Client: I have a nanobody posed against a surface that is awkward chemically. The patch is crowded with acidic side chains, yet a few greasy ones sit among them. A binder has to answer the negative charge and also cover the nonpolar spots. The target is a DUF2442 domain-containing protein from Chloroflexota, possibly one domain of a longer protein. Numbering is sequential along each chain.

Target sequence: MNWYPIPYPASAYTFPSEALIHKVRFDDQYIHLDLTDGRILSIPLSWIPTLHNAAPAERQQFTISRDRKALIWDPDVCSINDELFIDDYLCNRAR
Starting nanobody: QVQLQESGGGLVQPGGSLRLSCAASGTISSFYAMGWYRQAPGKERELVASIYSRGGTTYAESVEGRFTISRDNVKNTLYLQMNSLKPEDTAMYYCRDKDTSSWGQGTQVTVSS

The predicted pose of the binder on its target:
């Protein structure tokens, strides 16, 4: 028999409620977004050519949007001209 | 080169609303990052709102919740919807193309009873 019962009721699980940016951290390979619901969203820098090709100090020059759903790099402040929306990375995009 | 022309300014009572427009002509690539700025008499020009190429927006704390920046890429027009206006919002308002550093000529907004 290849079937096993799940040992916990559905009520024992926590599911996401609302994902807003709380903190932003970088390492050599990733941008890490601490979200308000306790998740960490890690995105490879190689996926984001504007960040990948930028100096580490310039990556730090973002603003968090008012709704806390995006990072914004203003071309008046730094050499990066881009935005990162967390919803683009939390959901599969229909094609 | 980009030519920017603001319109929609005027005299309005406190609590009123205005919608500013900024028409762009010339090089189209100039709509990737845009902003509204204002300058009151005797003060430095300050950023009020920005809109970026992917649609993200930022606002000065003093206008948060009252002003909305938007853009119509078909008409090449930038907008600033200004609600719940206060006397402190009295200023010359300018649009700017951040990619080319081009400025419009400005439109006057005056909020008084």
């Amino acid at each position: 028999m290849n079937w096993y019962p799940i040992p916990y009721p559905a009520s024992a699980y926590t599911f996401p409620s609302e994902a807003l940016i709380h903190k932003v951290r970088f390492d050599d390979q990733y941008i890490h977004l601490d979200l308000t619901d306790g998740r960490i969203l890690s995105i490879p820098l190689s996926w984001i050519p504007t960040l990948h090709n930028a100096a580490p100090a310039e990556r730090q020059q973002f603003t968090i949007s008012r709704d806390r759903k995006a990072l914004i790099w203003d071309p008046d402040v730094c050499s990066i001209n881009d935005e990162l929306f967390i919803d683009d990375y939390l959901c599969n995009r229909a094609r | 080169q980009v030519q920017l022309q603001e319109s929609g300014g005027g005299l309005v009572q406190p609590g009123g609303s205005l919608r500013l427009s900024c028409a762009a002509s010339g090089t189209i690539s100039s709509f990737y990052a845009m902003g509204w700025y204002r300058q009151a008499p005797g003060k430095e020009r300050e950023l009020v709102a920005s809109i970026y190429s992917r649609g993200g927006t930022t606002y000065a704390e003093s206008v948060e919740g009252r002003f909305t920046i938007s853009r119509d890429n078909v008409k090449n027009t930038l907008y600033l919807q200004m609600n719940s206006l206060k006397p402190e919002d009295t200023a010359m308002y300018y649009c700017r193309d951040k990619d080319t550093s081009s400025w419009g000529q400005g439109t006057q907004v005056t909020v008084s009873s």

Consultant: One caution first: the structures are computed, and so is every judgement that a change strengthens, weakens or preserves binding. Nothing here is measured, and whether any version really binds is unknown.

In the starting model, the acidic part of the target is Asp74, Asp76, Asp82 and Glu83, with Ile72, Pro75 and Phe85 as the nonpolar part. The binder's CDR2 covers much of this. Its CDR3 brings Arg96 and Lys98 to the aspartates, and its framework residue Glu64 pairs with the target's Arg66.

Client: Start with Tyr52Asn in CDR2. Tyr52 lies against the target's Ile72, Asp74 and Glu83 and hydrogen-bonds to Asp74. Which direction does the predicted affinity move with this mutation?

Consultant: Downward, so the starting design remains the current lead. The model doesn't settle on a reliable pose for this variant, so its new contacts are unknown. A likely reason is that asparagine is smaller and has no aromatic ring to cover Ile72.

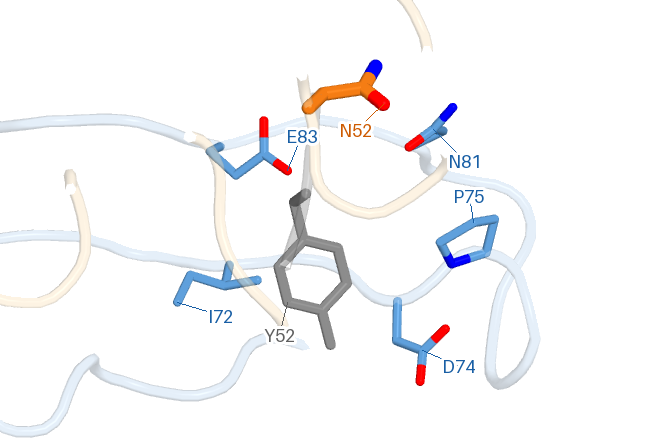
Tyr52Asn near target residues Ile72, Asp74 and Glu83, with the old side chain gray, the new one orange and the target blue. Only one of the repeated predictions is pictured each time, with dashes for its possible hydrogen bonds; the text counts only contacts that most of the models share.

Client: Next, three mutations together: Ala33Leu + Lys98His + Asp99Glu. Ala33, in CDR1, touches the target's Pro75. In CDR3, Lys98 forms salt bridges with Asp74 and Asp76, and Asp99 hydrogen-bonds to Asn81. Would you expect the set to destabilise the binder–target complex?

Consultant: Yes, the complex is likely destabilised, and the lead is unchanged. Again there is no dependable pose to read. Histidine is shorter than lysine and mostly uncharged at neutral pH, so weaker pairing with the two aspartates may contribute. With three changes at once, though, the loss can't be pinned on any one of them.

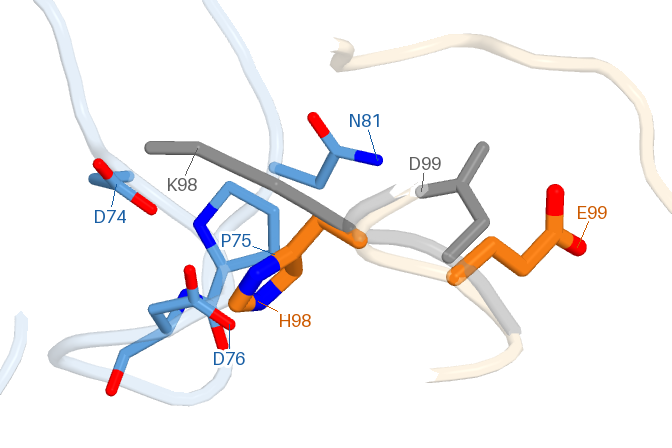
Lys98His and Asp99Glu, laid onto the earlier design's pose, near target residues Asp74, Asp76 and Asn81.

Client: Back to position 52, still tyrosine in the lead, with its contacts to Ile72, Asp74 and Glu83. The neighbourhood is acidic, so a positive charge sounds tempting. How would predicted binding shift if the binder took on Tyr52Arg?

Consultant: It would likely weaken, and Tyr52 stays. The variant's pose is too uncertain to list contacts. The inference is that a positive charge, even beside acids, doesn't replace the aromatic surface that tyrosine lays over Ile72.

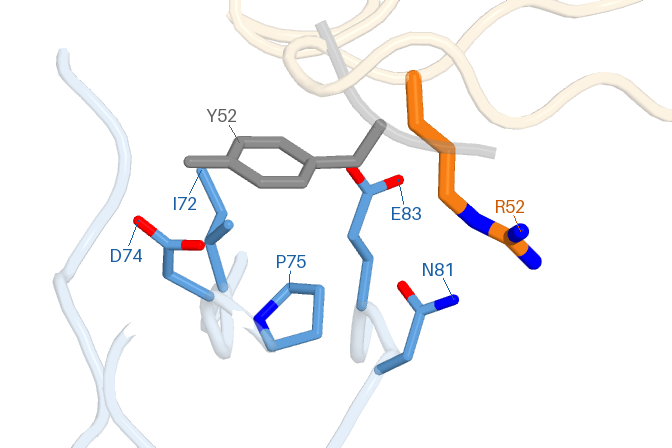
Tyr52Arg near target residues Ile72, Asp74 and Glu83.

Client: Now Arg54Glu, also in CDR2. Arg54 forms a salt bridge with the target's Asp82, rests against Glu83 and Phe85, and gives a backbone hydrogen bond to Glu83. Which way does the predicted affinity go?

Consultant: Downward; the current lead keeps Arg54. No trustworthy pose emerges here either, but the charge argument is simple. Glutamate reverses the sign, probably replacing attraction to Asp82 with repulsion in an already acidic area.

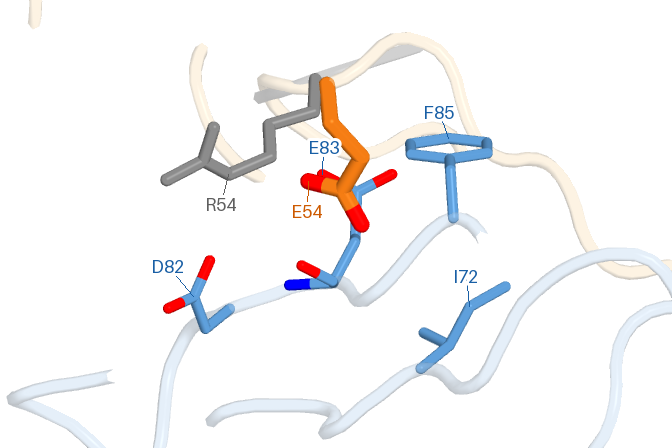
Arg54Glu, laid onto the earlier design's pose, near target residues Asp82, Glu83 and Phe85.

Client: Consider Ala33Met by itself. Ala33 makes a small contact with Pro75 of the target. Would you expect the longer side chain to destabilise the complex?

Consultant: Yes, some destabilisation is likely, and the lead still carries Ala33. The model gives no firm pose for methionine. It may simply be too large for the space that alanine occupies beside Pro75.

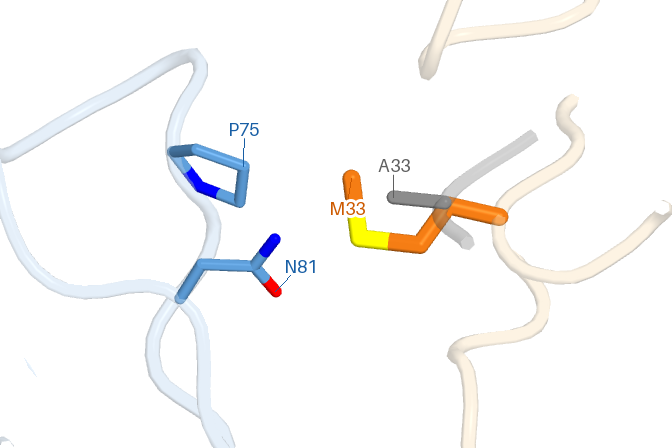
Ala33Met near target residues Pro75 and Asn81.

Client: Then Gly56Ala, near the end of CDR2. Gly56 has no side chain, and its one listed contact is a backbone hydrogen bond to the target's Glu83. How would predicted binding shift?

Consultant: It would probably strengthen, and by a large margin. This variant becomes the current lead. Ala56 keeps the backbone hydrogen bond and now lies against Ile72, Glu83 and Phe85, while neighbouring Gly55 gains a backbone hydrogen bond to Glu83. The added methyl group plausibly helps by covering nonpolar surface on Ile72 and Phe85.

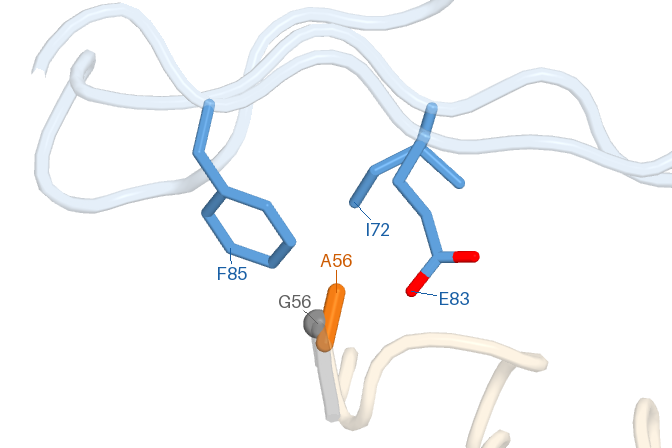
Gly56Ala near target residues Ile72, Glu83 and Phe85.

Client: With Ala56 in place, take Ser50Asn. Ser50 is in CDR2 but has no lasting contact with the target. Which direction does the predicted affinity move?

Consultant: Nowhere, to a close approximation, so the lead is unchanged. Asn50 only grazes Asp74, while Lys98 in CDR3 loses its packing against Asp74 and Asp76. A slight gain offset by a slight loss would fit that result.

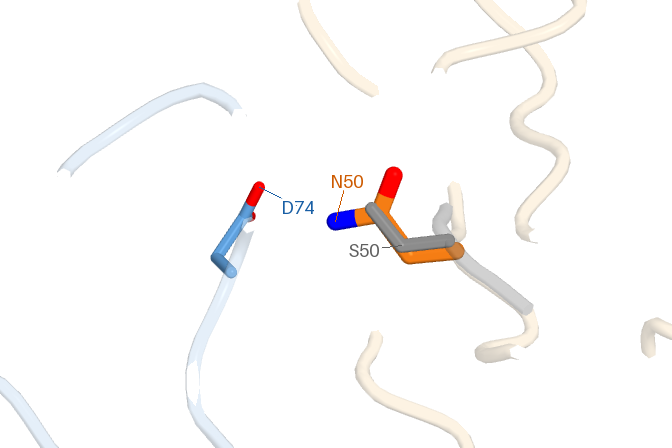
Ser50Asn near target residue Asp74.

Client: Another set: Tyr52Phe + Asp99Glu + Ser101Asn. Tyr52 still has its ring contacts and its hydrogen bond to Asp74, Asp99 still bonds to Asn81, and Ser101 has no steady contact. Would you expect this to destabilise the complex?

Consultant: No, predicted stability stays about the same, and the set isn't adopted. Phe52 covers Ile72, Asp74 and Glu83 and adds Pro75, but it can't make tyrosine's hydrogen bond. Glu99 loses the contact with Asn81, Asn101 touches nothing steadily, and Lys98 no longer lies against Asp74. Keeping the aromatic ring may compensate for the lost polar contacts, though the grouping prevents a firm assignment.

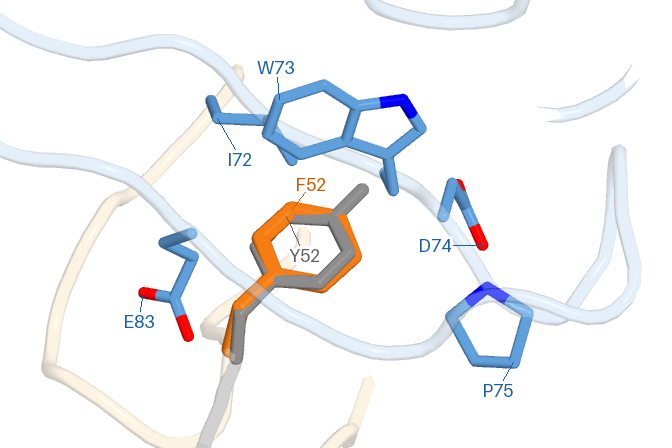
Tyr52Phe near target residues Ile72, Asp74, Pro75 and Glu83.

Client: What about Tyr32Lys + Ser50Asn + Tyr52Phe? In the lead, Tyr32 in CDR1 and Ser50 have no steady contact, while Tyr52 has the contacts already described. How would predicted binding shift?

Consultant: It would probably strengthen, and all three mutations enter the current lead. Phe52 again covers Ile72, Asp74, Pro75 and Glu83, and Asn50 grazes Asp74. Lys32 still makes no steady contact, and Lys98 loses its packing on Asp74 and Asp76. The contacts don't clearly explain the gain. Extra positive charge near an acidic surface could help at a distance, but no variant tests Tyr32Lys alone.

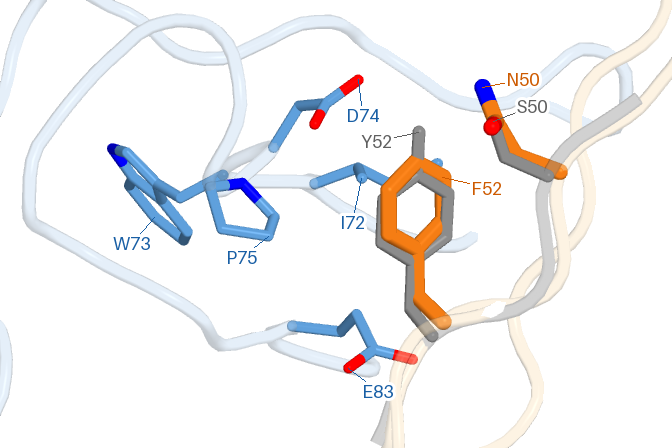
Tyr52Phe and Ser50Asn near target residues Ile72, Asp74, Pro75 and Glu83.

Client: From that lead, try Phe52Ala + Gly55Leu + Thr57Ile. Phe52 covers four target residues, Gly55 gives a backbone hydrogen bond to Glu83, and Thr57 makes slight contact with Ile72. Which way does the predicted affinity go?

Consultant: Downward, steeply; the lead keeps all three original residues. The model can't place this variant reliably. Alanine removes the ring over Ile72 and Pro75, a plausible part of the loss, but the shares of the other two changes are unknown.

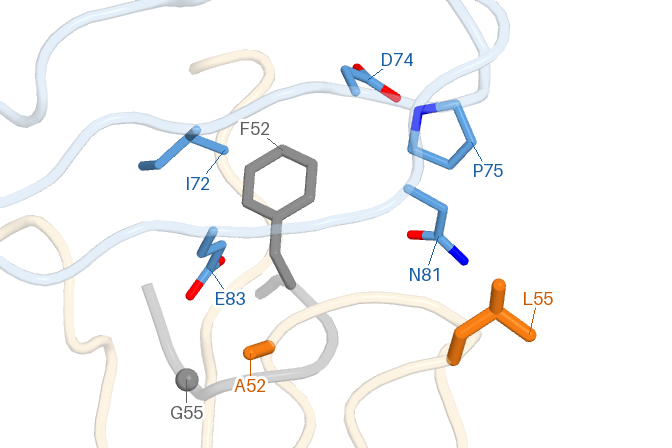
Phe52Ala and Gly55Leu near target residues Ile72, Asp74, Pro75 and Glu83.

Client: Another three: Phe52Gly + Arg54Val + Lys98Trp. Phe52 has the same four contacts. Arg54 pairs with Asp82 and rests against Glu83 and Phe85. Lys98 forms salt bridges with Asp74 and Asp76 and touches Pro75. Would you expect destabilisation?

Consultant: Yes, the complex is likely destabilised, and severely. The lead stands, and the variant has no dependable pose. The set removes one aromatic ring and two positive charges facing acids, which probably matters in combination; it doesn't show which loss costs most.

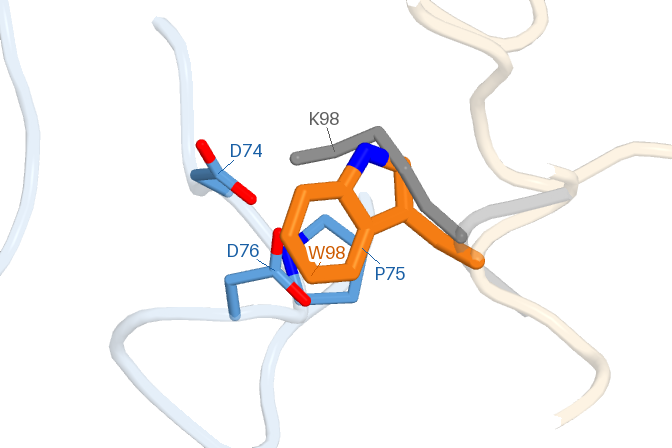
Lys98Trp, laid onto the earlier design's pose, near target residues Asp74, Pro75 and Asp76.

Client: Now Ser53Arg in CDR2. Ser53's listed contact is a backbone hydrogen bond to Glu83. How would predicted binding shift if the binder took on arginine there?

Consultant: It would probably strengthen, so Arg53 joins the current lead. The backbone hydrogen bond to Glu83 remains. The new side chain also lies against the target's Asn81 and hydrogen-bonds to that residue's backbone. Arginine's longer, polar side chain likely reaches a spot that serine can't.

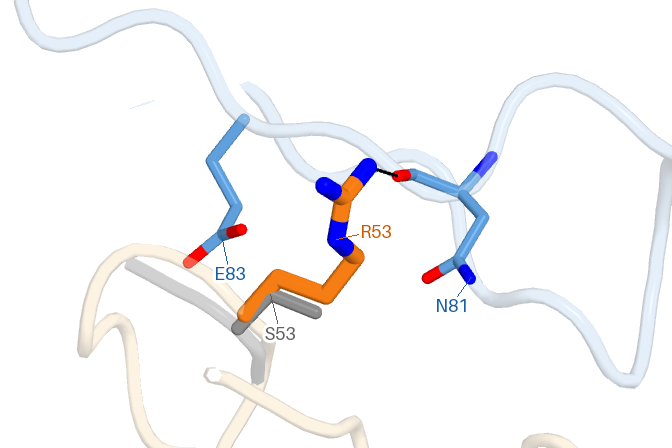
Ser53Arg near target residues Asn81 and Glu83.

Client: Since an aromatic residue sits at 52, consider Phe52Trp. Phe52 covers Ile72, Asp74, Pro75 and Glu83. Which direction does the predicted affinity move with a larger ring?

Consultant: Downward, by a lot, and Phe52 stays in the lead. Trp52 touches the same four residues, but its surroundings change. Ala33 loses Pro75, Gly55 loses its hydrogen bond to Glu83, and Arg54 trades its salt bridge with Asp82 for one with Asp88. Arg53 gains a hydrogen bond to Asn81. The larger ring may be displacing its neighbours.

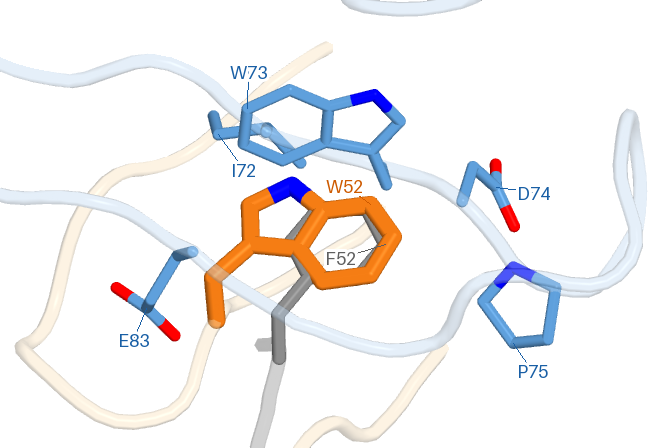
Phe52Trp near target residues Ile72, Asp74, Pro75 and Glu83.

Client: And Phe52Leu, which stays nonpolar but replaces the ring and its four contacts? Would you expect it to destabilise the complex?

Consultant: Yes, strongly, by prediction; the lead is unchanged. Leu52 still covers Ile72 and Glu83 but loses Asp74 and Pro75. Asn50 gains a hydrogen bond to Asp74, apparently not enough to compensate. Without a flat ring, leucine probably covers this surface less well.

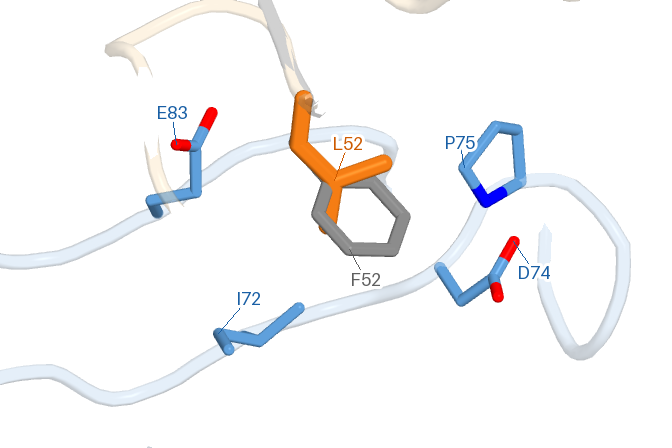
Phe52Leu near target residues Ile72, Asp74, Pro75 and Glu83.

Client: Return to position 56 with Ala56Arg. Ala56 rests against Ile72, Glu83 and Phe85 and keeps its backbone hydrogen bond to Glu83. How would predicted binding shift with a long, charged side chain?

Consultant: It would likely weaken, and greatly, so Ala56 stays. That is surprising from the contacts alone. Arg56 keeps the old ones, adds a salt bridge with Asp67 and touches Ala70. Arg54 gains a side-chain hydrogen bond to Glu83's backbone, and Lys98 regains packing on Asp76. The listed contacts don't explain the loss.

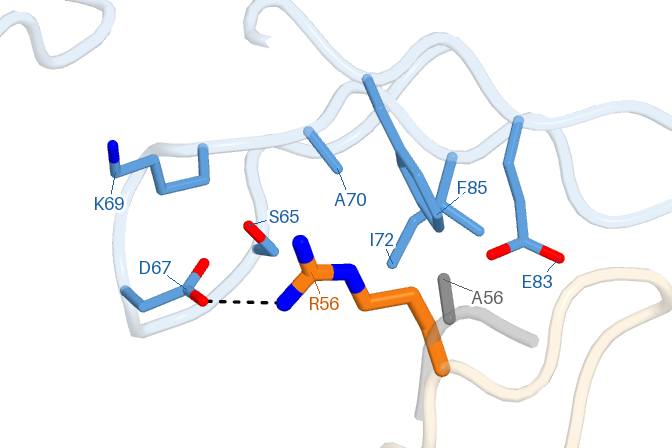
Ala56Arg near target residues Asp67, Ala70, Ile72, Glu83 and Phe85.

Client: Consider Tyr59Lys, at the far end of CDR2. Tyr59 has no steady target contact. Which way does the predicted affinity go?

Consultant: Nowhere; it stays about level, and the lead keeps Tyr59. Lys59 makes no steady contact either, which fits a position too far from the target to matter much.

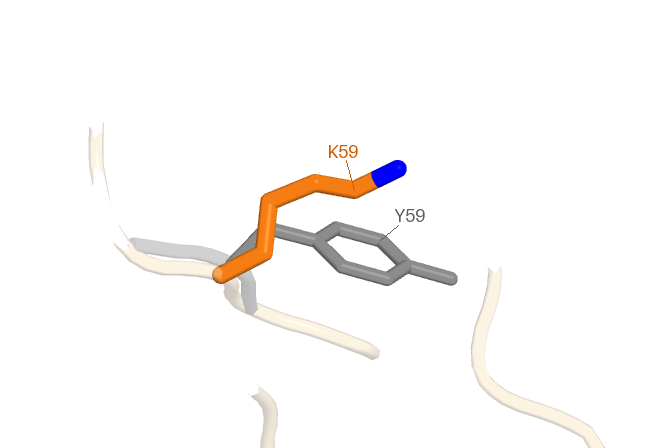
Tyr59Lys, with no target residue close enough to be drawn.

Client: Where does that leave the design?

Consultant: The overall best carries Tyr32Lys + Ser50Asn + Tyr52Phe + Ser53Arg + Gly56Ala, and is predicted to bind far more strongly than the start.

Final sequence: QVQLQESGGGLVQPGGSLRLSCAASGTISSFKAMGWYRQAPGKERELVANIFRRGATTYAESVEGRFTISRDNVKNTLYLQMNSLKPEDTAMYYCRDKDTSSWGQGTQVTVSS

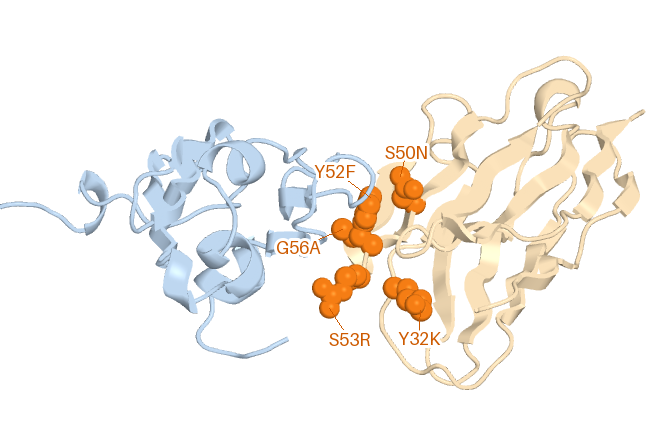
The whole final complex, target pale blue and binder pale orange, with the side chains that differ from the start as orange spheres.

Client: So what does this target want from a binder?

Consultant: The predictions favor a CDR2 that combines a mid-sized aromatic ring, a small nonpolar residue and positive charge. At 52, phenylalanine or tyrosine suits the surface around Ile72 and Pro75. Asparagine, arginine, leucine and tryptophan each lose when tested alone, so neither charge, greasiness nor extra ring size is enough. Phenylalanine's edge over tyrosine is unproven, because it arrived with other mutations.

At 56, alanine is favored over both glycine and arginine: a little nonpolar cover helps, while a long side chain costs a lot even when it finds an acid. At 54, keep the arginine facing Asp82, and avoid a negative charge. At 53, arginine gains over serine by reaching Asn81.

At 33, stay small beside Pro75; methionine loses alone, and leucine lost only as part of a group. At 98, lysine suits Asp74 and Asp76, though its replacements were tested only in groups. Gly55 is also best left alone, with the same doubt. Arg96, paired with Asp76, and Glu64, paired with Arg66, look worth keeping but were never varied.

Asp99 is less clear: glutamate there appeared in one losing group and one neutral one. Positions 50 and 59 offer little by themselves, and the value of Lys32 remains open.